The target is a CheW domain protein from Eubacteriales, a member of a family known for coupling receptors to a kinase in bacterial chemotaxis.

Target sequence: MSTNQVIVFELGDIRYCVDILKTQEIMRMVEVTPVNEENDKAKGIINLRNELIPIINTAHLLRLSEQAESNETRIIVVESNKKKVGLIVDRVLEVGTYTLEEMEEMKAVASADTSFIRGIIKKKEHLWLMLNLDQIA

The site lies largely on strands, where the target's hydrophobic I14, Y16, I117, I120, L127 and L129 mix with the charged E10, R15, E104 and K122. A helix contributes L62, and loops add residues including D13, L64, T114, F116, E125 and H126.

The binder is a 117-residue nanobody, numbered sequentially along its chain instead of by an antibody scheme.

Starting sequence: EVQLVESGGGLVQPGGSLRLSCAASGGDSTLTIIGWFRQAPGKEREFVAAIVVVFGLTAYADSVKGRFTISADNSKNTAYLQMNSLKPEDTAVYYCAKARRSRWRDWGQGTLVTVSS

Here is the predicted structure of the unmutated complex.
Amino acid sequence: MSTNQVIVFELGDIRYCVDILKTQEIMRMVEVTPVNEENDKAKGIINLRNELIPIINTAHLLRLSEQAESNETRIIVVESNKKKVGLIVDRVLEVGTYTLEEMEEMKAVASADTSFIRGIIKKKEHLWLMLNLDQIA
Amino acid sequence: EVQLVESGGGLVQPGGSLRLSCAASGGDSTLTIIGWFRQAPGKEREFVAAIVVVFGLTAYADSVKGRFTISADNSKNTAYLQMNSLKPEDTAVYYCAKARRSRWRDWGQGTLVTVSS
Repeated sequence: MSTNQVIVFELGDIRYCVDILKTQEIMRMVEVTPVNEENDKAKGIINLRNELIPIINTAHLLRLSEQAESNETRIIVVESNKKKVGLIVDRVLEVGTYTLEEMEEMKAVASADTSFIRGIIKKKEHLWLMLNLDQIA
Repeated sequence: EVQLVESGGGLVQPGGSLRLSCAASGGDSTLTIIGWFRQAPGKEREFVAAIVVVFGLTAYADSVKGRFTISADNSKNTAYLQMNSLKPEDTAVYYCAKARRSRWRDWGQGTLVTVSS
């Protein structure tokens, strides 16, 4: 059953969201075992209940300035295409809802790394950029 | 403290065009997310358009899609709203806004657009 519910979070000054139905859990930062890969989305891996989960530096993936880790930093564990990844985010704000009228899907042409953004949700006070989890996981 | 200054408003006939500018200066004048809003007399301020500058992504109110185009020039810290095929119902004071800390926080003083024959 599809819902229009999302987890809303921040990277820097911009609000993003991910589909709540693809969200497994939200956890505090833990020690991440580093990996060194040149085309590396992942900061490293963690062992979560006997499952190895790649942990993504989400700001780096989106080519944004990275914020220093704080007590508000979270990992959002998501699953897409039967692959789990953890997304490091600066702060989780809320579970939100949206309507299809608020949603504007991303246009095909982009001048930046916009393959990771599915579209924009136009809220009254702010914009939410919905992540394209299929492109991230 | 950042200042946003709109310009380009005026009187125009239906079917005409105007280009509004929003220049950011002072404080943190870096353009991240810039939006245009408008407020007609006796009405609530409404969203018109926004650009997420780092991604080049745009969003528009349904009432202006296909007629208005938002853009930004990073070298000048200036955003633009090209308004074509103007209608009397587009008459309003147009405000630009800059998002800061995830909300529309910095606002200009507004520029009046009047569309009448």

All structures and binding outcomes here are computed predictions, and none has been measured in an experiment. Each variant is made from the running best and compared with it. At first that is the starting design, which cannot be placed reliably on the target, so its contacts are unknown.

The first variant, R103G/W104I, removes a positive side chain from the binder's CDR3 and makes the aromatic residue beside it aliphatic. With this pair, the binder likely ranks below the running best in predicted binding. Its placement remains uncertain, and the effects of the two changes cannot be separated. Neither is kept.

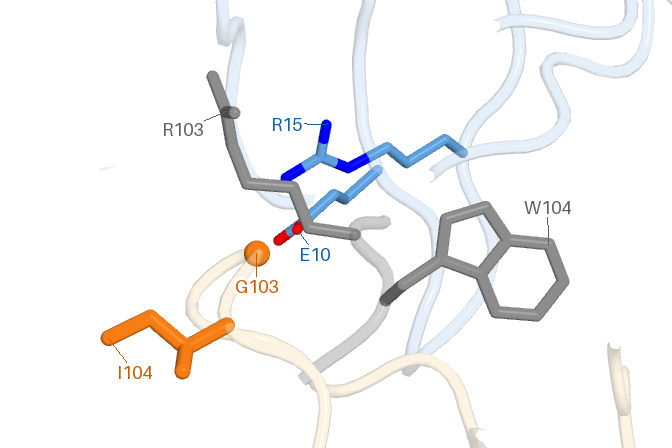
R103G/W104I near target E10 and R15, with the old binder laid onto the new pose, old side chains in gray, new ones in orange and target residues in blue. Each close-up shows one of several predicted models, with close polar atoms joined by dashes; a bond that most other predictions lack is treated as absent in the text.

A59G/R103N takes a methyl group out of CDR2 and puts a neutral amide in place of the CDR3 arginine. Given these changes, the binder is predicted to bind the target worse. No dependable pose emerges to explain why, and the pair is dropped.

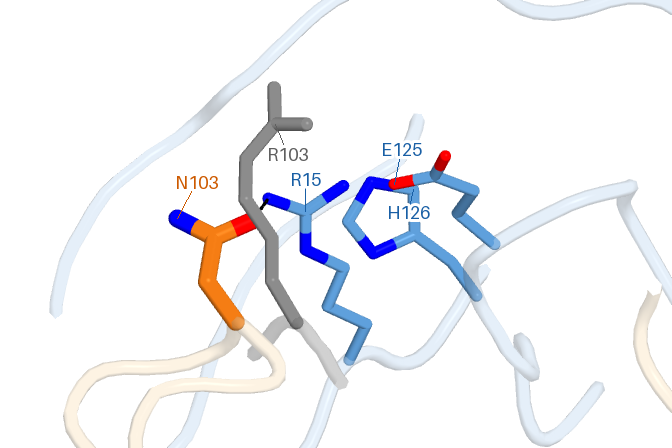
R103N, shown with target R15, E125 and H126.

A59L enlarges the same CDR2 alanine into a branched hydrophobic residue. With it, the prediction is that the binder may well bind less avidly. There are no trustworthy contacts to interpret, and the starting design stays in place.

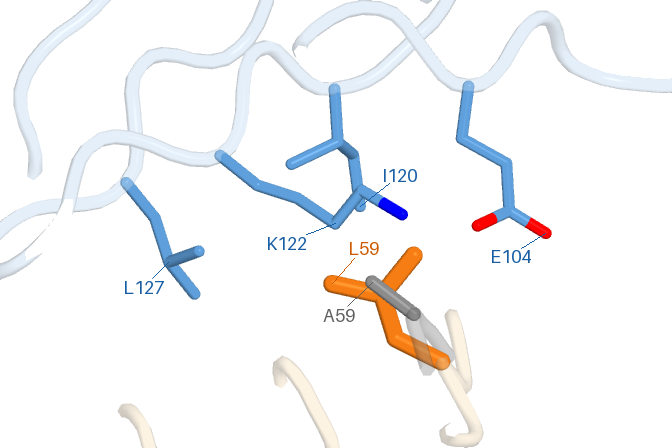
A59L, shown with target E104, I120, K122 and L127.

T58M/S102Y replaces small hydroxyl-bearing residues with a flexible methionine in CDR2 and an aromatic tyrosine in CDR3. What this produces is weaker predicted binding. The pose is still unresolved, so neither change can be singled out, and both are discarded.

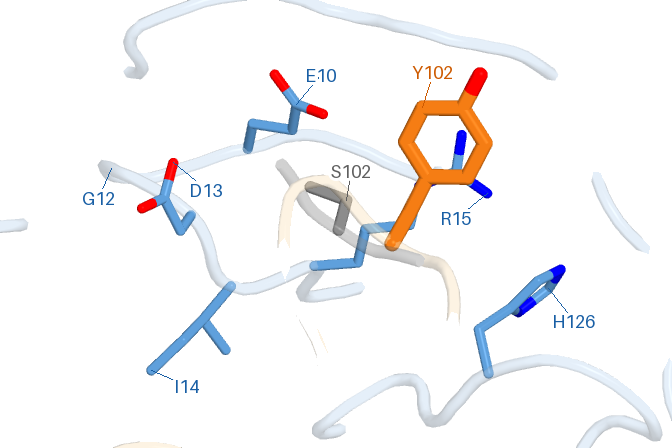
S102Y, shown with target E10, D13, I14, R15 and H126.

I33F exchanges a branched side chain in CDR1 for a larger, flat ring. The resulting binder is expected to rank below the running best. Both residues are hydrophobic, so size or shape may matter, but no reliable structure supports that guess. I33 stays.

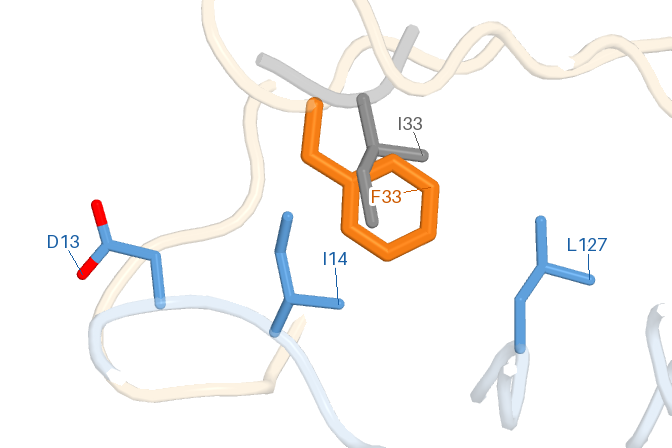
I33F, shown with target D13, I14 and L127.

L57Y brings a ring and a hydroxyl group to an aliphatic position in CDR2. If the binder is given this change, it is predicted to bind worse. The placement is again too uncertain to offer a reason, and L57 stays.

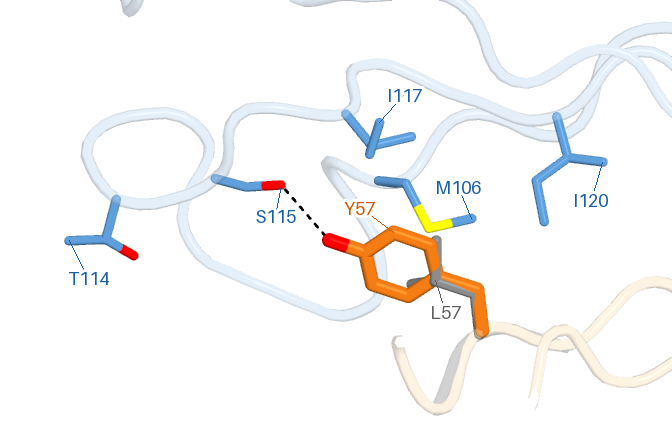
L57Y, shown with target M106, T114, S115, I117 and I120.

W104K turns the CDR3 tryptophan into a flexible, positive residue next to the binder's R103. As modelled, this variant may well bind less avidly, and it too lacks a settled pose. Both variants that remove W104 have lost ground, which tentatively suggests that its ring is useful. The tryptophan is retained.

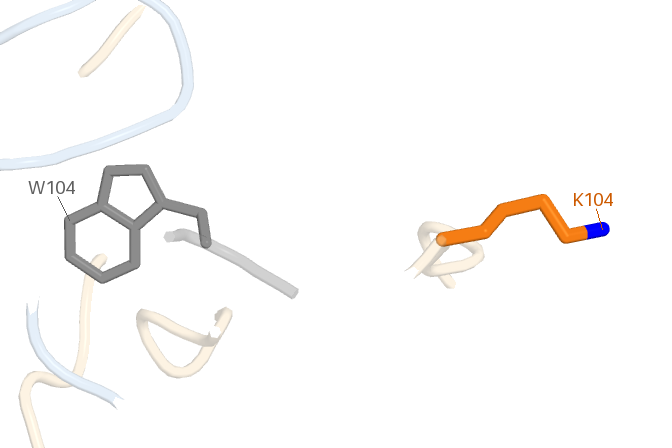
W104K, with the old binder laid onto the new pose and no target residue near enough to draw.

R103I replaces the CDR3 arginine with an uncharged, β-branched side chain. The result is tighter predicted binding, and this variant becomes the running best. The binder now takes a well-defined pose, with I103 resting against target R15. Arginine may have been repelled there, whereas isoleucine can lie along the hydrocarbon part of R15. Glycine and asparagine also removed the charge, but they offer less nonpolar surface and came with other changes, so the role of charge alone is unsettled.

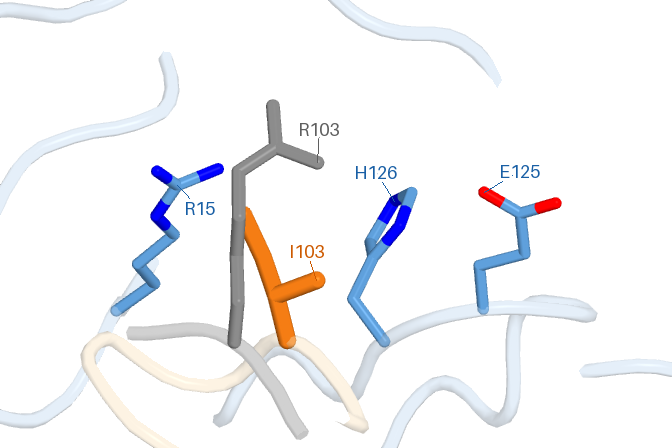
R103I, shown with target R15, E125 and H126.

T32W puts a bulky indole in CDR1, where threonine only grazes target D13. With this change, the binder likely ranks far below the running best in predicted binding. The defined pose disappears, perhaps because there is too little room for so large a residue beside the D13 loop. T32 stays.

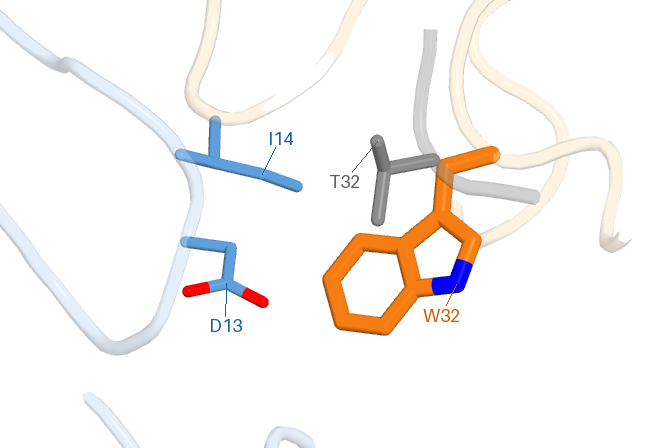
T32W, shown with target D13 and I14.

W104G removes a CDR3 side chain that lies against target E125 and L127, at a residue whose backbone hydrogen-bonds to that of E125. Given glycine here, the binder is predicted to bind far worse, and it can no longer be placed reliably. The broad ring probably both covers the target surface and steadies the backbone pairing, a reading consistent with the earlier isoleucine and lysine variants. W104 stays.

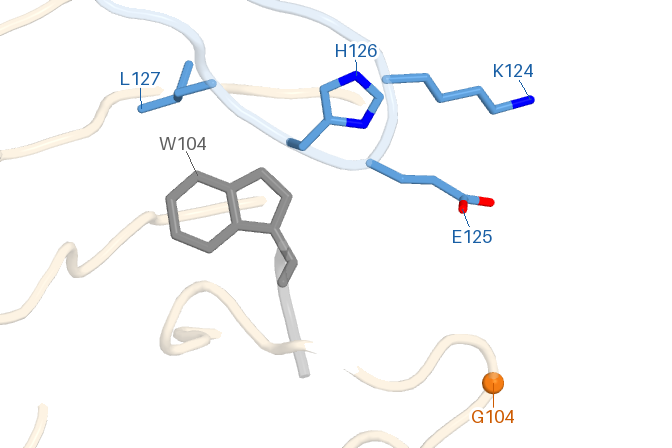
W104G, with the variant laid onto the earlier design's pose beside target K124, E125, H126 and L127.

V54L adds one carbon to a CDR2 residue that touches target L64. The prediction is that this binder may well bind far less avidly. Its pose becomes uncertain, and the change is dropped. Leucine reaches farther than valine and branches at a different atom, so the contact may depend on shape as much as on hydrophobicity.

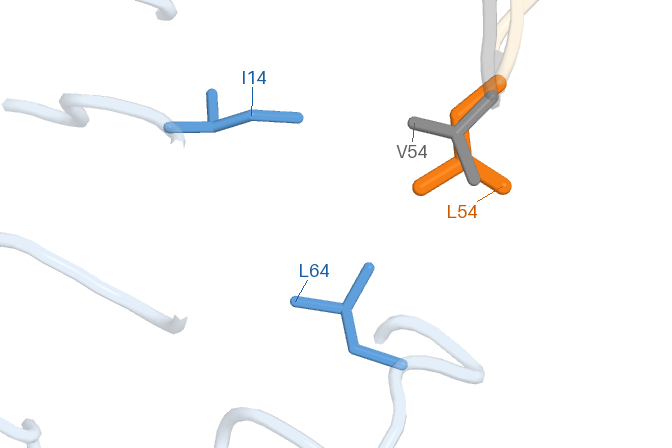
V54L, shown with target I14 and L64.

F55T/I103Y alters two binder loops. In CDR2, F55 nestles among target Y16, L62, L64 and L129, while in CDR3, I103 meets target R15. What the pair produces is much weaker predicted binding, with no dependable pose. Threonine may leave the hydrophobic patch uncovered, tyrosine may fit poorly beside R15, or both. Neither is kept.

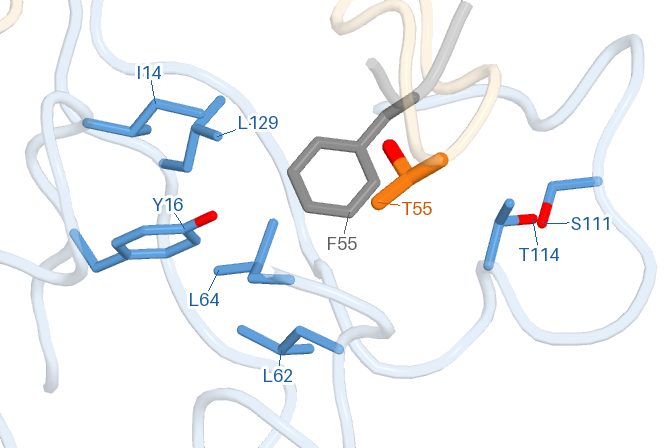
F55T, shown with target I14, Y16, L62, L64 and L129.

A59P/R101S also changes CDR2 and CDR3. Binder A59 touches target I120 and K122. Binder R101 forms a salt bridge with target E10 and backbone hydrogen bonds with D13 and R15, though it sits near the target's positive R15 and R91. With this pair, the binder is expected to rank below the running best.

P59 keeps alanine's partners, while S101 retains only a backbone hydrogen bond to target D13. Binder F55 trades target L64 for T114 and I117, and binder L57 trades T114 for I120. The cost could come from the lost polar contacts or from proline constraining CDR2, and both changes are dropped.

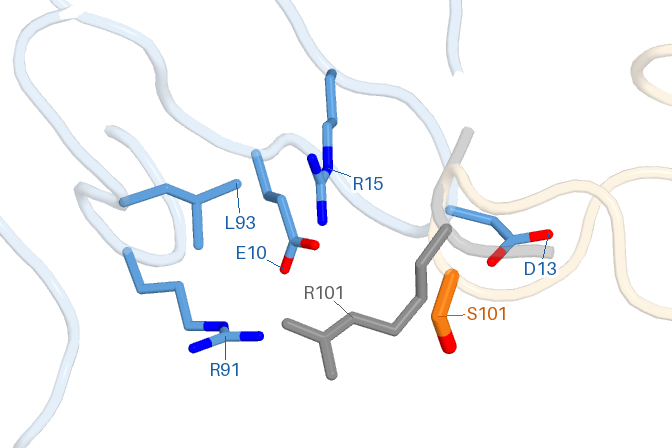
R101S, shown with target E10, D13, R15, R91 and L93.

A59L is now made in the binder carrying I103, where alanine contacts target I120 and K122. Given this change, the binder is predicted to bind far better, and it becomes the running best. L59 lies against target E104 and I120. Binder L57 also reaches I120 and binder I103 gains target H126, although the backbone of binder Y60 loses its hydrogen bonds to target E104 and K122.

Leucine plausibly fills space over the strands that alanine leaves open. Yet the same change was unfavorable in the starting design, which differs only at position 103. Its benefit therefore seems to require R103I, perhaps because added packing helps only once the binder is well seated.

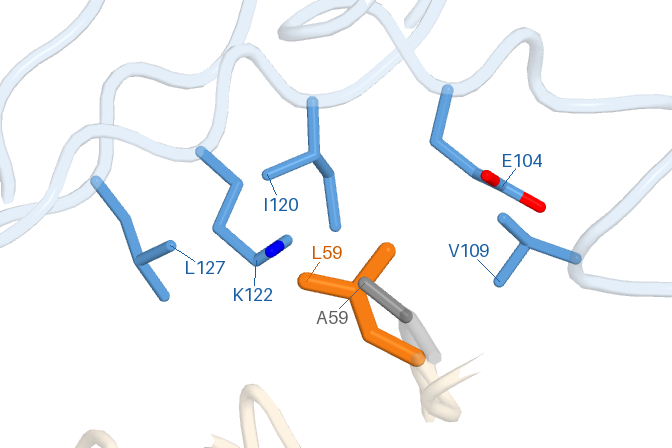
A59L, shown with target E104, V109, I120, K122 and L127.

F55Y/A99T adds a hydroxyl to the CDR2 ring that sits among target Y16, L62, L64 and L129, and enlarges a CDR3 residue that just brushes target D13. As modelled, this binder may well bind more avidly, and both changes are carried forward. Y55 hydrogen-bonds to target Y16 and the backbone of L62, while contacting L62, F116 and L129. T99 has no consistent partner on the target.

Elsewhere, binder T32 meets target I14, and binder S102 hydrogen-bonds to target E10 and R15. Binder R101 gives up its salt bridge to E10, its backbone pairing with D13 and its backbone bond to R15. Tyrosine offers the more direct explanation, since it keeps aromatic packing while satisfying nearby polar groups. However, T99 could be reshaping CDR3, and no variant separates the two.

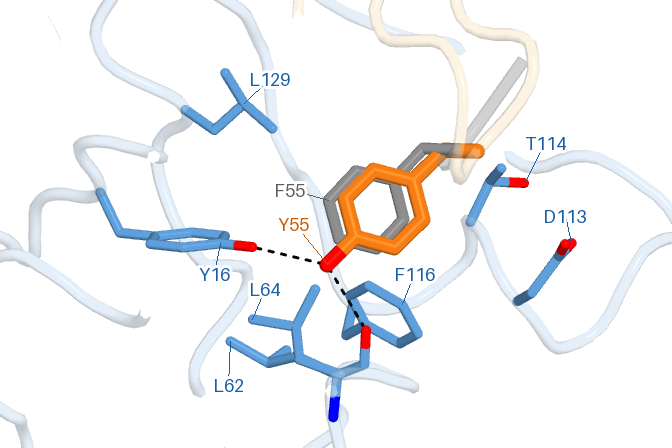
F55Y, shown with target Y16, L62, L64, F116 and L129.

The best design overall is this last variant, which carries F55Y/A59L/A99T/R103I. It has a confidently modelled interface and is predicted to bind far better than the starting design.

Final sequence: EVQLVESGGGLVQPGGSLRLSCAASGGDSTLTIIGWFRQAPGKEREFVAAIVVVYGLTLYADSVKGRFTISADNSKNTAYLQMNSLKPEDTAVYYCAKTRRSIWRDWGQGTLVTVSS

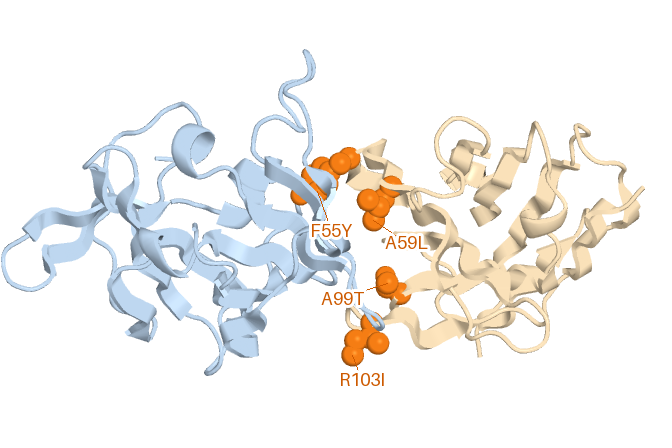
The whole final complex, with the target in pale blue, the binder in pale orange and the side chains that differ from the start as orange spheres.

For this target, the predictions favor a binder that covers the hydrophobic surface with a largely aliphatic CDR2. Binder V52 meets target L129, V54 meets L64, L57 meets T114 and I117, and L59 spans E104, I120, K122 and L127. At binder position 55, the favored design has an aromatic ring whose hydroxyl reaches target Y16 and the L62 backbone. In CDR1, T32 and I33 cover target I14 and L127. The framework takes part too, with F47 against target K122 and K65 in a salt bridge with target E104, although binder D62 brings a like charge close to that glutamate.

In CDR3, the predictions favor a small hydrogen-bonding residue at 102 facing target E10 and R15, isoleucine over arginine at 103, and tryptophan at 104. I103 ends up against target E125, while W104 covers E125 and L127 and pairs with the E125 backbone. The salt bridge from binder R101 appears dispensable, since the best design does without it.

The predictions argue against replacing the binder's W104 or enlarging its side chains as in T32W, I33F, V54L and L57Y. Shrinking position 55 is also suspect, though it was tried only in a pair. Extra bulk pays off most clearly as leucine at 59, and only with isoleucine already at 103.